Nanobody variants against an ArsR/SmtB family transcription factor

A binder to this site on a gammaproteobacterial ArsR/SmtB family metalloregulator faced a problem of mixed chemistry. The largely helical surface set alanines and leucines among acidic, basic and neutral polar side chains, so covering its nonpolar parts also meant accommodating groups that are costly to remove from water. The binder was a nanobody (VHH) of 120 residues. All structures and effects on binding described here were computed, not measured in a laboratory.

Target sequence: MSSADLLNSLSHPTRLHIVQLLHTENGLCVNDVAARLEISQANASRHLCLLNQGGAVVFERQHNKKIYKAKPLVVELINTAEEAAKH

Starting nanobody sequence: EVQLVESGGGVVQPGGSLRLSCAASGFTVSDNSMYWYRQAAGIERELIARISKDGKLFYVDSVKGRFTISRDNSENTMYLQMNSLRAEDTGLYYCAKEKLGKIPPSPLIWGQGTLVTVSS

In silico complex, binder last:
Amino acid sequence: MSSADLLNSLSHPTRLHIVQLLHTENGLCVNDVAARLEISQANASRHLCLLNQGGAVVFERQHNKKIYKAKPLVVELINTAEEAAKH
Amino acid sequence: EVQLVESGGGVVQPGGSLRLSCAASGFTVSDNSMYWYRQAAGIERELIARISKDGKLFYVDSVKGRFTISRDNSENTMYLQMNSLRAEDTGLYYCAKEKLGKIPPSPLIWGQGTLVTVSS
């Protein structure tokens, strides 16, 4: 998995918000993401899949549900990008 | 101080009904997205319903058509009407709100929970 794949997975406003939400809550399932960001379950699932394929998030199964978590270094990357975009 | 206090839990038979209340203090319920979660023994909390500050409703598939989330602004209280209860609905029920109600999302603030037991 390349850094370009990672950056591509992050180049969408909804996916940036998902990573931040996952970090804030220390892991969530697709239903939580959909409810919190007011998007459909299908939309949330697609974004989580794209984030996982790009290496921005990981998941573990708990009671037949995937619990997604943001990688801490990716959260730092997003925070830096947001600061750069303000100036 | 922000507080959320759940009440209305109890023991019911399958097919029965309960109404849960989430009394809020320190903030206005209608200004916030509000959530109901439940937790069965040995399992992580799972989202069941949300009412957004603009009144949009969200339900997970397992409760659609059986549960209704609502709020009463004069009482500053959120409700969960639970009908056609099943054994798998047994658990602790929590209400929650966003801490700051802003984007990017902030952590949820939780109540202490009210126990619902569905058994014959």

Residues were numbered sequentially along each chain, without an antibody numbering scheme, and belong to the nanobody unless marked as the target's. In the starting model, Y35, R50 and F58 gathered around target A35, E98 formed a salt bridge with target R36, and CDR3 residues 104 to 108 ran across target Q20, L21, T24, E25 and R36. Framework residues reached target N31, D32 and K65. Each candidate was made from the incumbent, the best design so far, and compared with it.

Candidate 1, combining Y35D, E98D, S106D and P107R, was predicted to reduce affinity sharply. Y35 had rested against target A35 and R36, E98 and the S106 backbone had engaged the same arginine, and P107 had lain against target T24. The variant could not be placed reliably. Lost packing and the burial of new charges were both plausible causes, but no single mutation could be blamed.

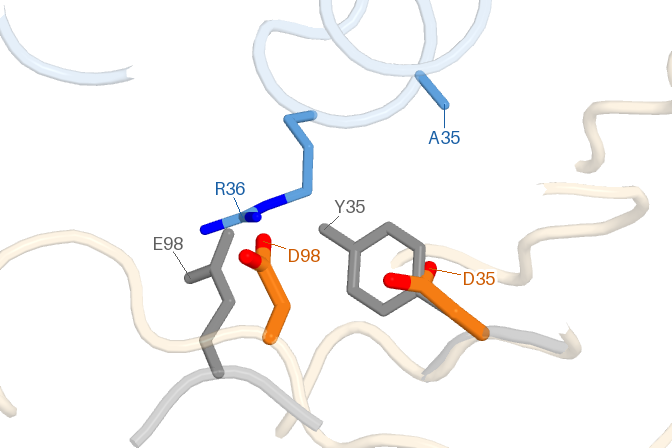
Y35D and E98D are overlaid on the earlier pose near target A35 and R36, with old side chains in gray, new ones in orange and target residues in blue. Each close-up shows one of several predicted models, with close polar atoms joined by dashes; the text counts only contacts that most of the models share.

Adding F58S, in candidate 2, was expected to make binding much weaker. The CDR2 phenylalanine had covered target A35, and with serine the model found no dependable binding position. A small polar side chain probably could not replace the ring as a cover for the alanine methyl group. The starting design remained the incumbent.

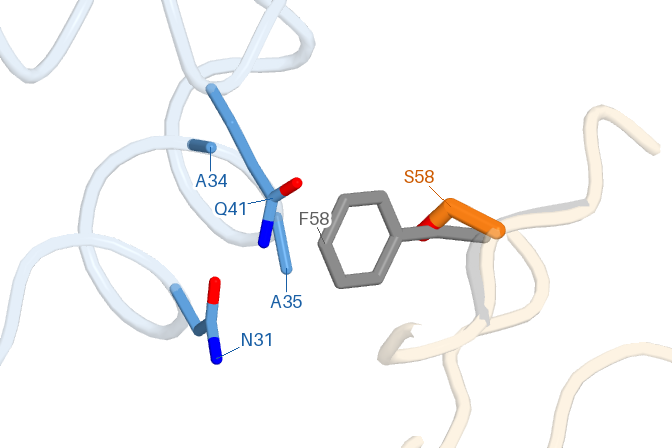
F58S is overlaid on the earlier pose beside target N31, A34, A35 and Q41.

With V29F, E98D and P105G applied in candidate 3, predicted binding was greatly enhanced. Position 29 in CDR1 made no persistent target contact before or after, and D98 kept the salt bridge to target R36. Where P105 had touched target L21, G105 formed a backbone hydrogen bond to target T24. Elsewhere, R50 gained contact with target E38 and P104 with target H17, and D54 no longer sat near the like charge of target E38, although L108 lost its backbone hydrogen bond to target E25. These shifts suggested a reseating of the loops, which could not be assigned to one mutation. All three were carried forward.

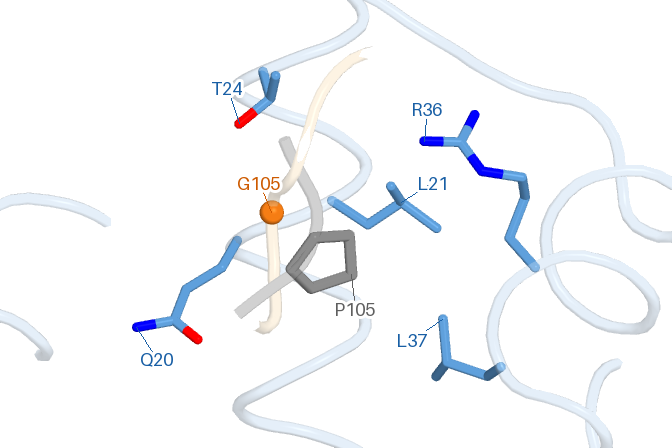
P105G is shown with target Q20, L21, T24, R36 and L37.

Modelled binding after K102R, candidate 4, was far weaker. In the incumbent, this CDR3 lysine formed a salt bridge with target E38, whereas the arginine variant gave no trustworthy complex. Because the charge was conserved, the longer reach or broader head of arginine may have been at fault, though the contacts did not establish this.

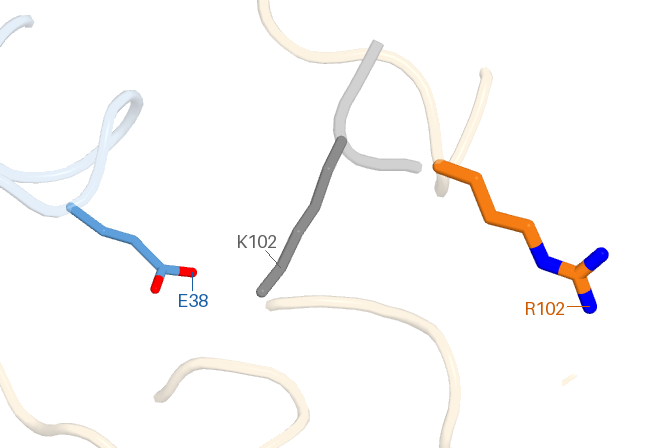
K102R is shown with target E38.

Relative to the incumbent, R50W, S52M, K102Y and S106W made candidate 5 a much poorer predicted binder. R50 had hydrogen-bonded to the backbone of target A35, and the S106 backbone to target R36. Target E38 had been met by R50, K102 and, marginally, S52. No reliable arrangement emerged, perhaps because the set removed positive charge beside that glutamate while adding bulk at every position.

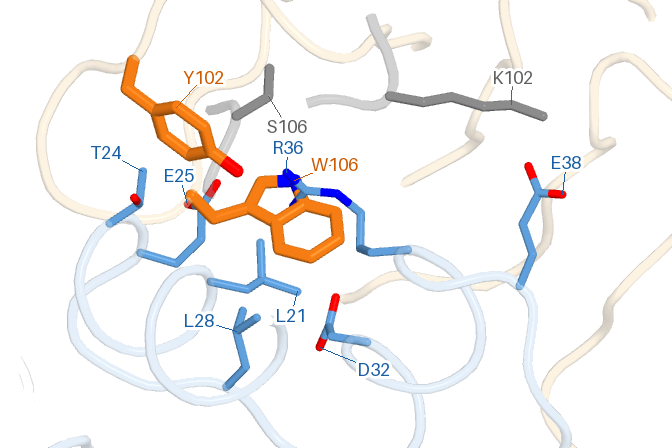
S106W and K102Y are overlaid on the earlier pose among target residues including T24, E25, R36 and E38.

Candidate 6, the G105F, P107L and L108Q variant, was computed to bind far less tightly than the incumbent. The G105 backbone and the P107 ring had both engaged target T24, while L108 had leaned on target R36. The new geometry was uncertain. Replacing a glycine and a proline together could have altered the shape of CDR3 as well as its fit.

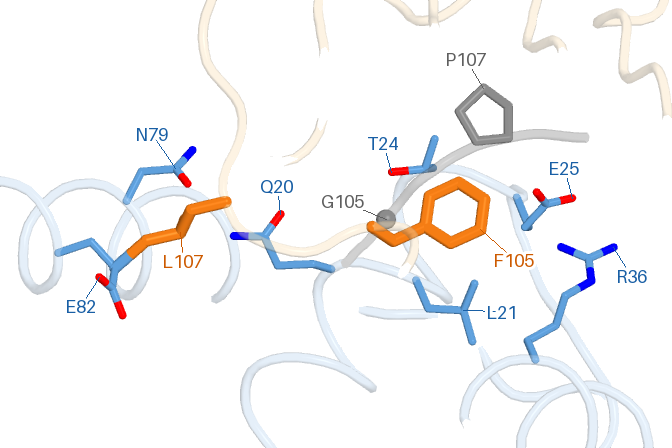
G105F and P107L are shown with target residues including Q20, L21, T24, E25 and R36.

D98E, candidate 7, was predicted to leave affinity about unchanged. Glutamate kept the salt bridge to target R36 and also lay against that side chain. L108 regained its backbone hydrogen bond to target E25, while L47 lost contact with target A35. Either acid apparently reached the arginine adequately, and the incumbent kept D98.

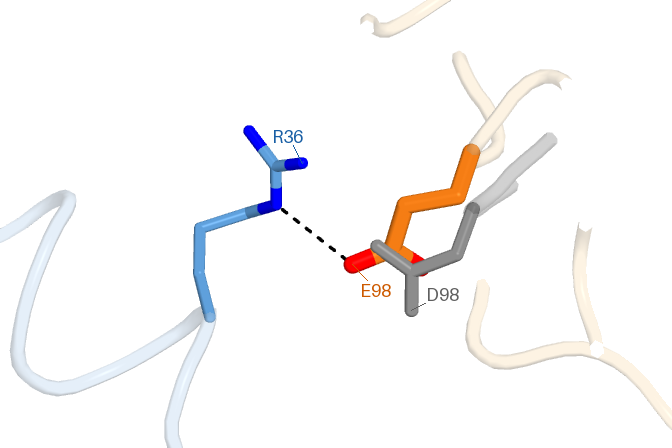
D98E is shown with target R36.

Adding K56G, D98E, G105P and S106T, in candidate 8, was expected to make binding tighter. P105 retained the backbone hydrogen bond to target T24, which therefore did not require glycine, and its ring met target H17, Q20 and L21. E98 added packing to its salt bridge with target R36, T106 preserved the backbone bond to that residue, and position 56 still had no lasting target contact. Y35 gained contact with target A35 and I43 with target H63, and I103 replaced P104 against target H17. Fuller packing was a plausible explanation, although the contributions were not separated. This candidate became the incumbent.

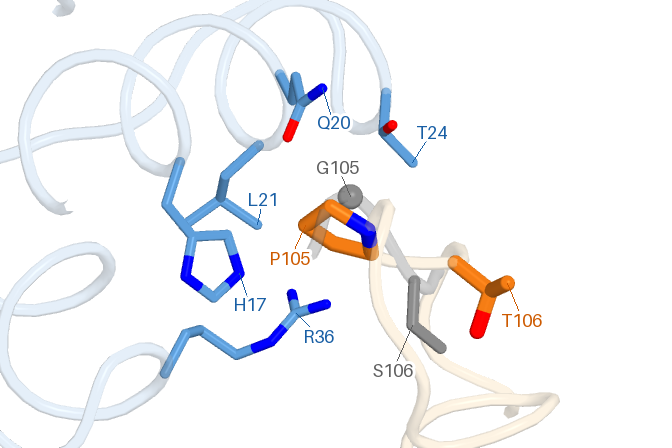
G105P and S106T are shown with target H17, Q20, L21, T24 and R36.

With Y35R, P104A and P105L applied in candidate 9, predicted binding was severely reduced. Y35 had covered target A35 and R36, P104 had touched target Q20, and P105 had sat against target H17, Q20 and L21. The model could not settle on a complex. A new arginine near target R36 may have been repelled, and removing consecutive prolines may have loosened the loop.

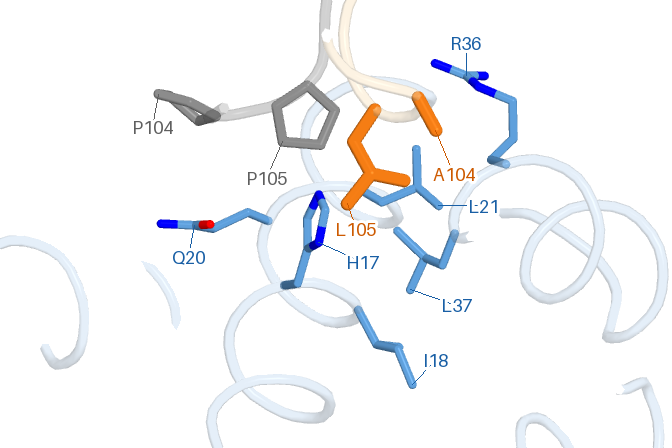
P105L and P104A are overlaid on the earlier pose near target H17, I18, Q20, L21, R36 and L37.

Computed binding after R50W alone, candidate 10, was much weaker. The arginine had donated a hydrogen bond to the backbone of target A35 and lain alongside target E38. Tryptophan gave no credible placement, presumably because a rigid, neutral ring could reproduce neither the reach nor the charge of arginine.

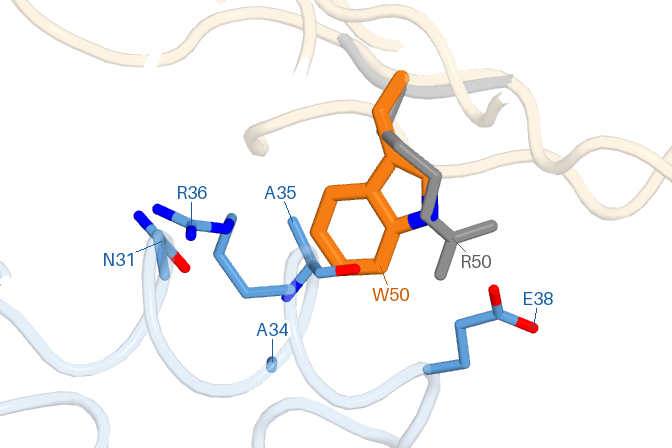
R50W is overlaid on the earlier pose beside target N31, A34, A35, R36 and E38.

Relative to the incumbent, Y35F made candidate 11 a roughly equivalent binder in the predictions. Phenylalanine covered target A35 and R36 as tyrosine had, and only the contact of I43 with target H63 disappeared. The ring thus seemed to matter more than its hydroxyl group. Y35 was retained.

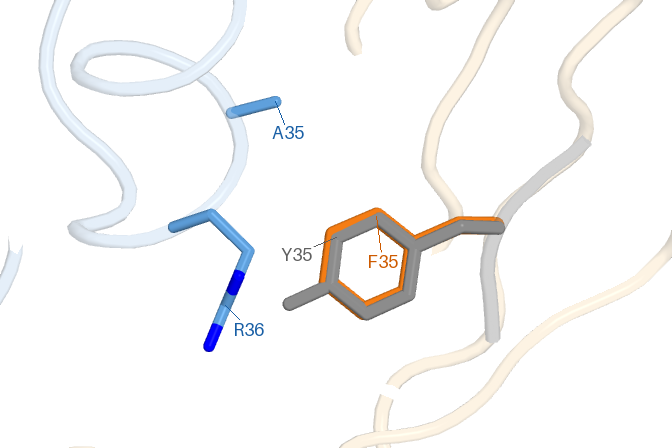
Y35F is shown with target A35 and R36.

Taken alone, E98Q in candidate 12 was predicted to give less tight binding than the incumbent. Glutamine still lay against target R36, but a hydrogen bond replaced the salt bridge. Since glutamine is nearly the size of glutamate, and the shorter aspartate had served about equally well, the loss most likely reflected the missing negative charge.

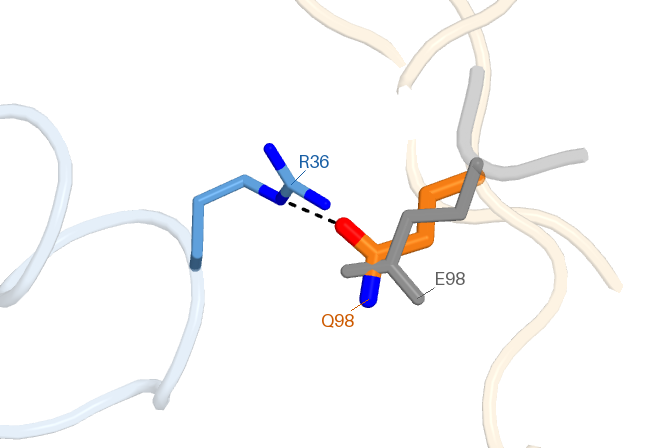
E98Q is shown with target R36.

Y35F, E98Y and P105A, together in candidate 13, were predicted to reduce affinity greatly. F35 kept its contacts. Y98 touched target R36 and hydrogen-bonded to its backbone but formed no salt bridge. A105 still engaged target Q20 and T24 but no longer reached target H17 or L21. Contacts of I43 with target H63, I103 with target H17 and L108 with target E25 also vanished. As Y35F alone had been neutral, the lost charge and thinner loop packing were the likelier causes.

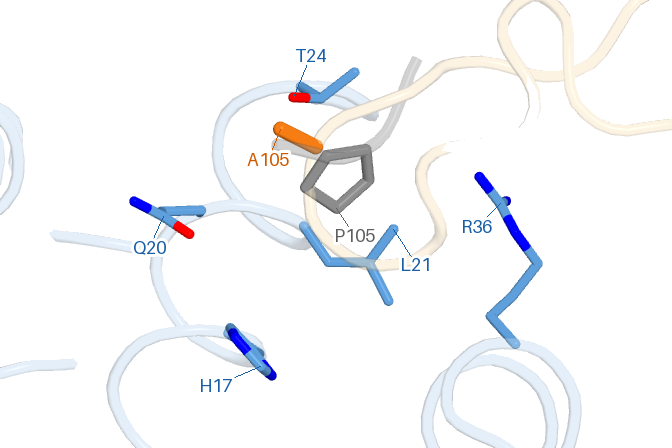
P105A is shown with target H17, Q20, L21, T24 and R36.

Adding S33H, S52Y, T106W and L108V, in candidate 14, was expected to weaken binding drastically. S33 had hydrogen-bonded to target E38, which S52 only grazed. The T106 and L108 backbones had bonded to target R36 and E25, respectively, with the leucine side chain against the arginine. No dependable complex resulted, possibly because large rings crowded positions previously held by small residues.

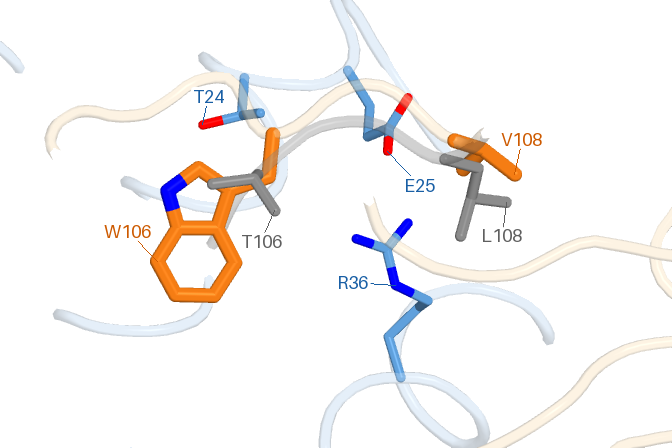
T106W and L108V are overlaid on the earlier pose near target T24, E25 and R36.

With R50G, F58V, E98R and T106V applied in candidate 15, modelled binding was strongly reduced. R50 had engaged target A35 and E38, F58 had spanned target N31, A34 and A35, and E98 and the T106 backbone had held target R36. The variant's position was unresolved. Stripping down the CDR2 side chains and setting one arginine against another could each have contributed.

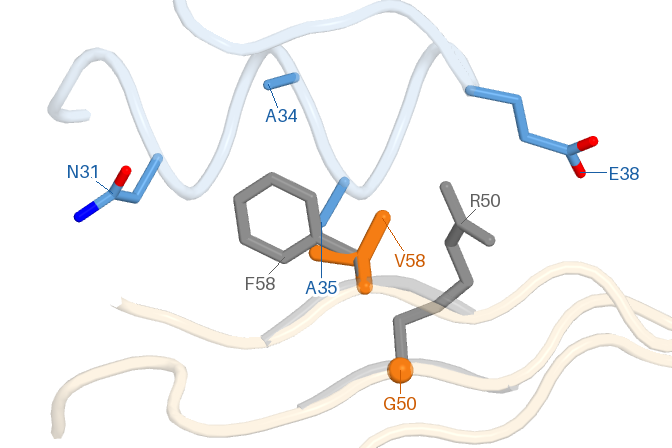
F58V and R50G are overlaid on the earlier pose beside target N31, A34, A35 and E38.

Predicted binding after P105T, candidate 16, was stronger. Threonine kept the proline's contacts with target H17, Q20 and L21 and its backbone hydrogen bond to target T24. The neighbouring P104 gained a backbone hydrogen bond to target R36 and contact with target L37, while the links of S33 to target E38, I43 to target H63 and I103 to target H17 were lost. Threonine may have filled a similar space while letting the adjacent backbone settle more favorably. The mutation was carried forward.

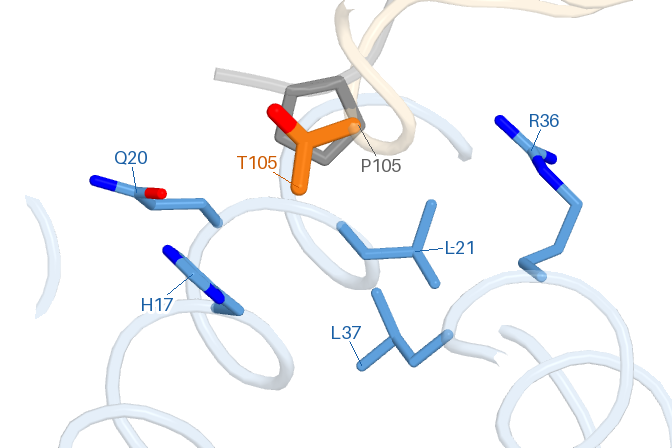
P105T is shown with target H17, Q20, L21, R36 and L37.

Relative to the new incumbent, D54E, P104A and L108W made candidate 17 a far poorer predicted binder. D54 had made no consistent contact, whereas P104 had engaged target R36 and L37, and L108 target E25 and R36. The variant could not be positioned with confidence. Losing the proline or crowding the target arginine with tryptophan might have disturbed the loop, but neither change was tested alone.

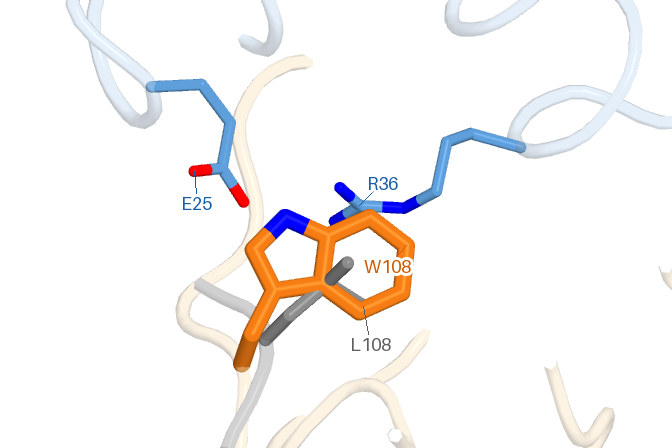
L108W is overlaid on the earlier pose beside target E25 and R36.

The best design overall was candidate 16, which differed from the start by V29F, K56G, P105T and S106T. It had a confidently modelled interface and was predicted to bind far better than the starting nanobody.

Final nanobody sequence: EVQLVESGGGVVQPGGSLRLSCAASGFTFSDNSMYWYRQAAGIERELIARISKDGGLFYVDSVKGRFTISRDNSENTMYLQMNSLRAEDTGLYYCAKEKLGKIPTTPLIWGQGTLVTVSS

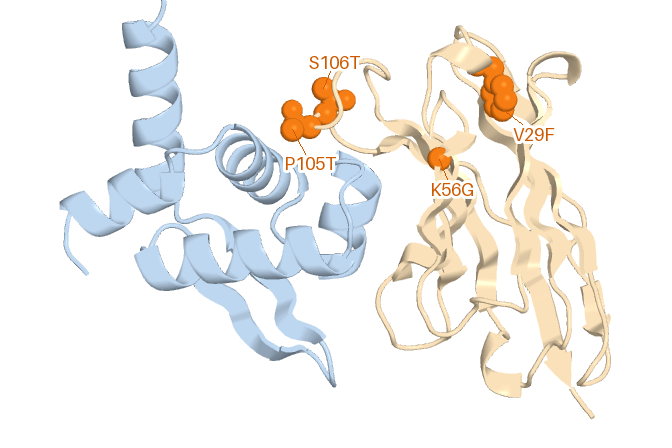
The final complex is shown with the target in pale blue, the binder in pale orange and the side chains that differ from the start as orange spheres.

Overall, the predictions favored a binder built around target A35 and R36. This meant an aromatic ring at position 35 (tyrosine or phenylalanine), arginine at 50, phenylalanine at 58 and an acid of either length at 98, with framework Y37, L47 and V60 lining target N31 and D32. In CDR3, residues 104 to 108 supplied backbone hydrogen bonds to target T24, E25 and R36. The preferred loop had prolines at 104 and 107, compact threonines at 105 and 106, and leucine at 108, with lysine favored over arginine at 102. F29 and G56 accompanied improvements without steady target contacts, and their own roles remained unresolved. The predictions disfavored neutralizing position 98, shrinking F58 to serine and replacing R50 with tryptophan. On the weaker evidence of combined mutations, they also argued against charge at 35 and bulky aromatic residues at 105, 106 or 108.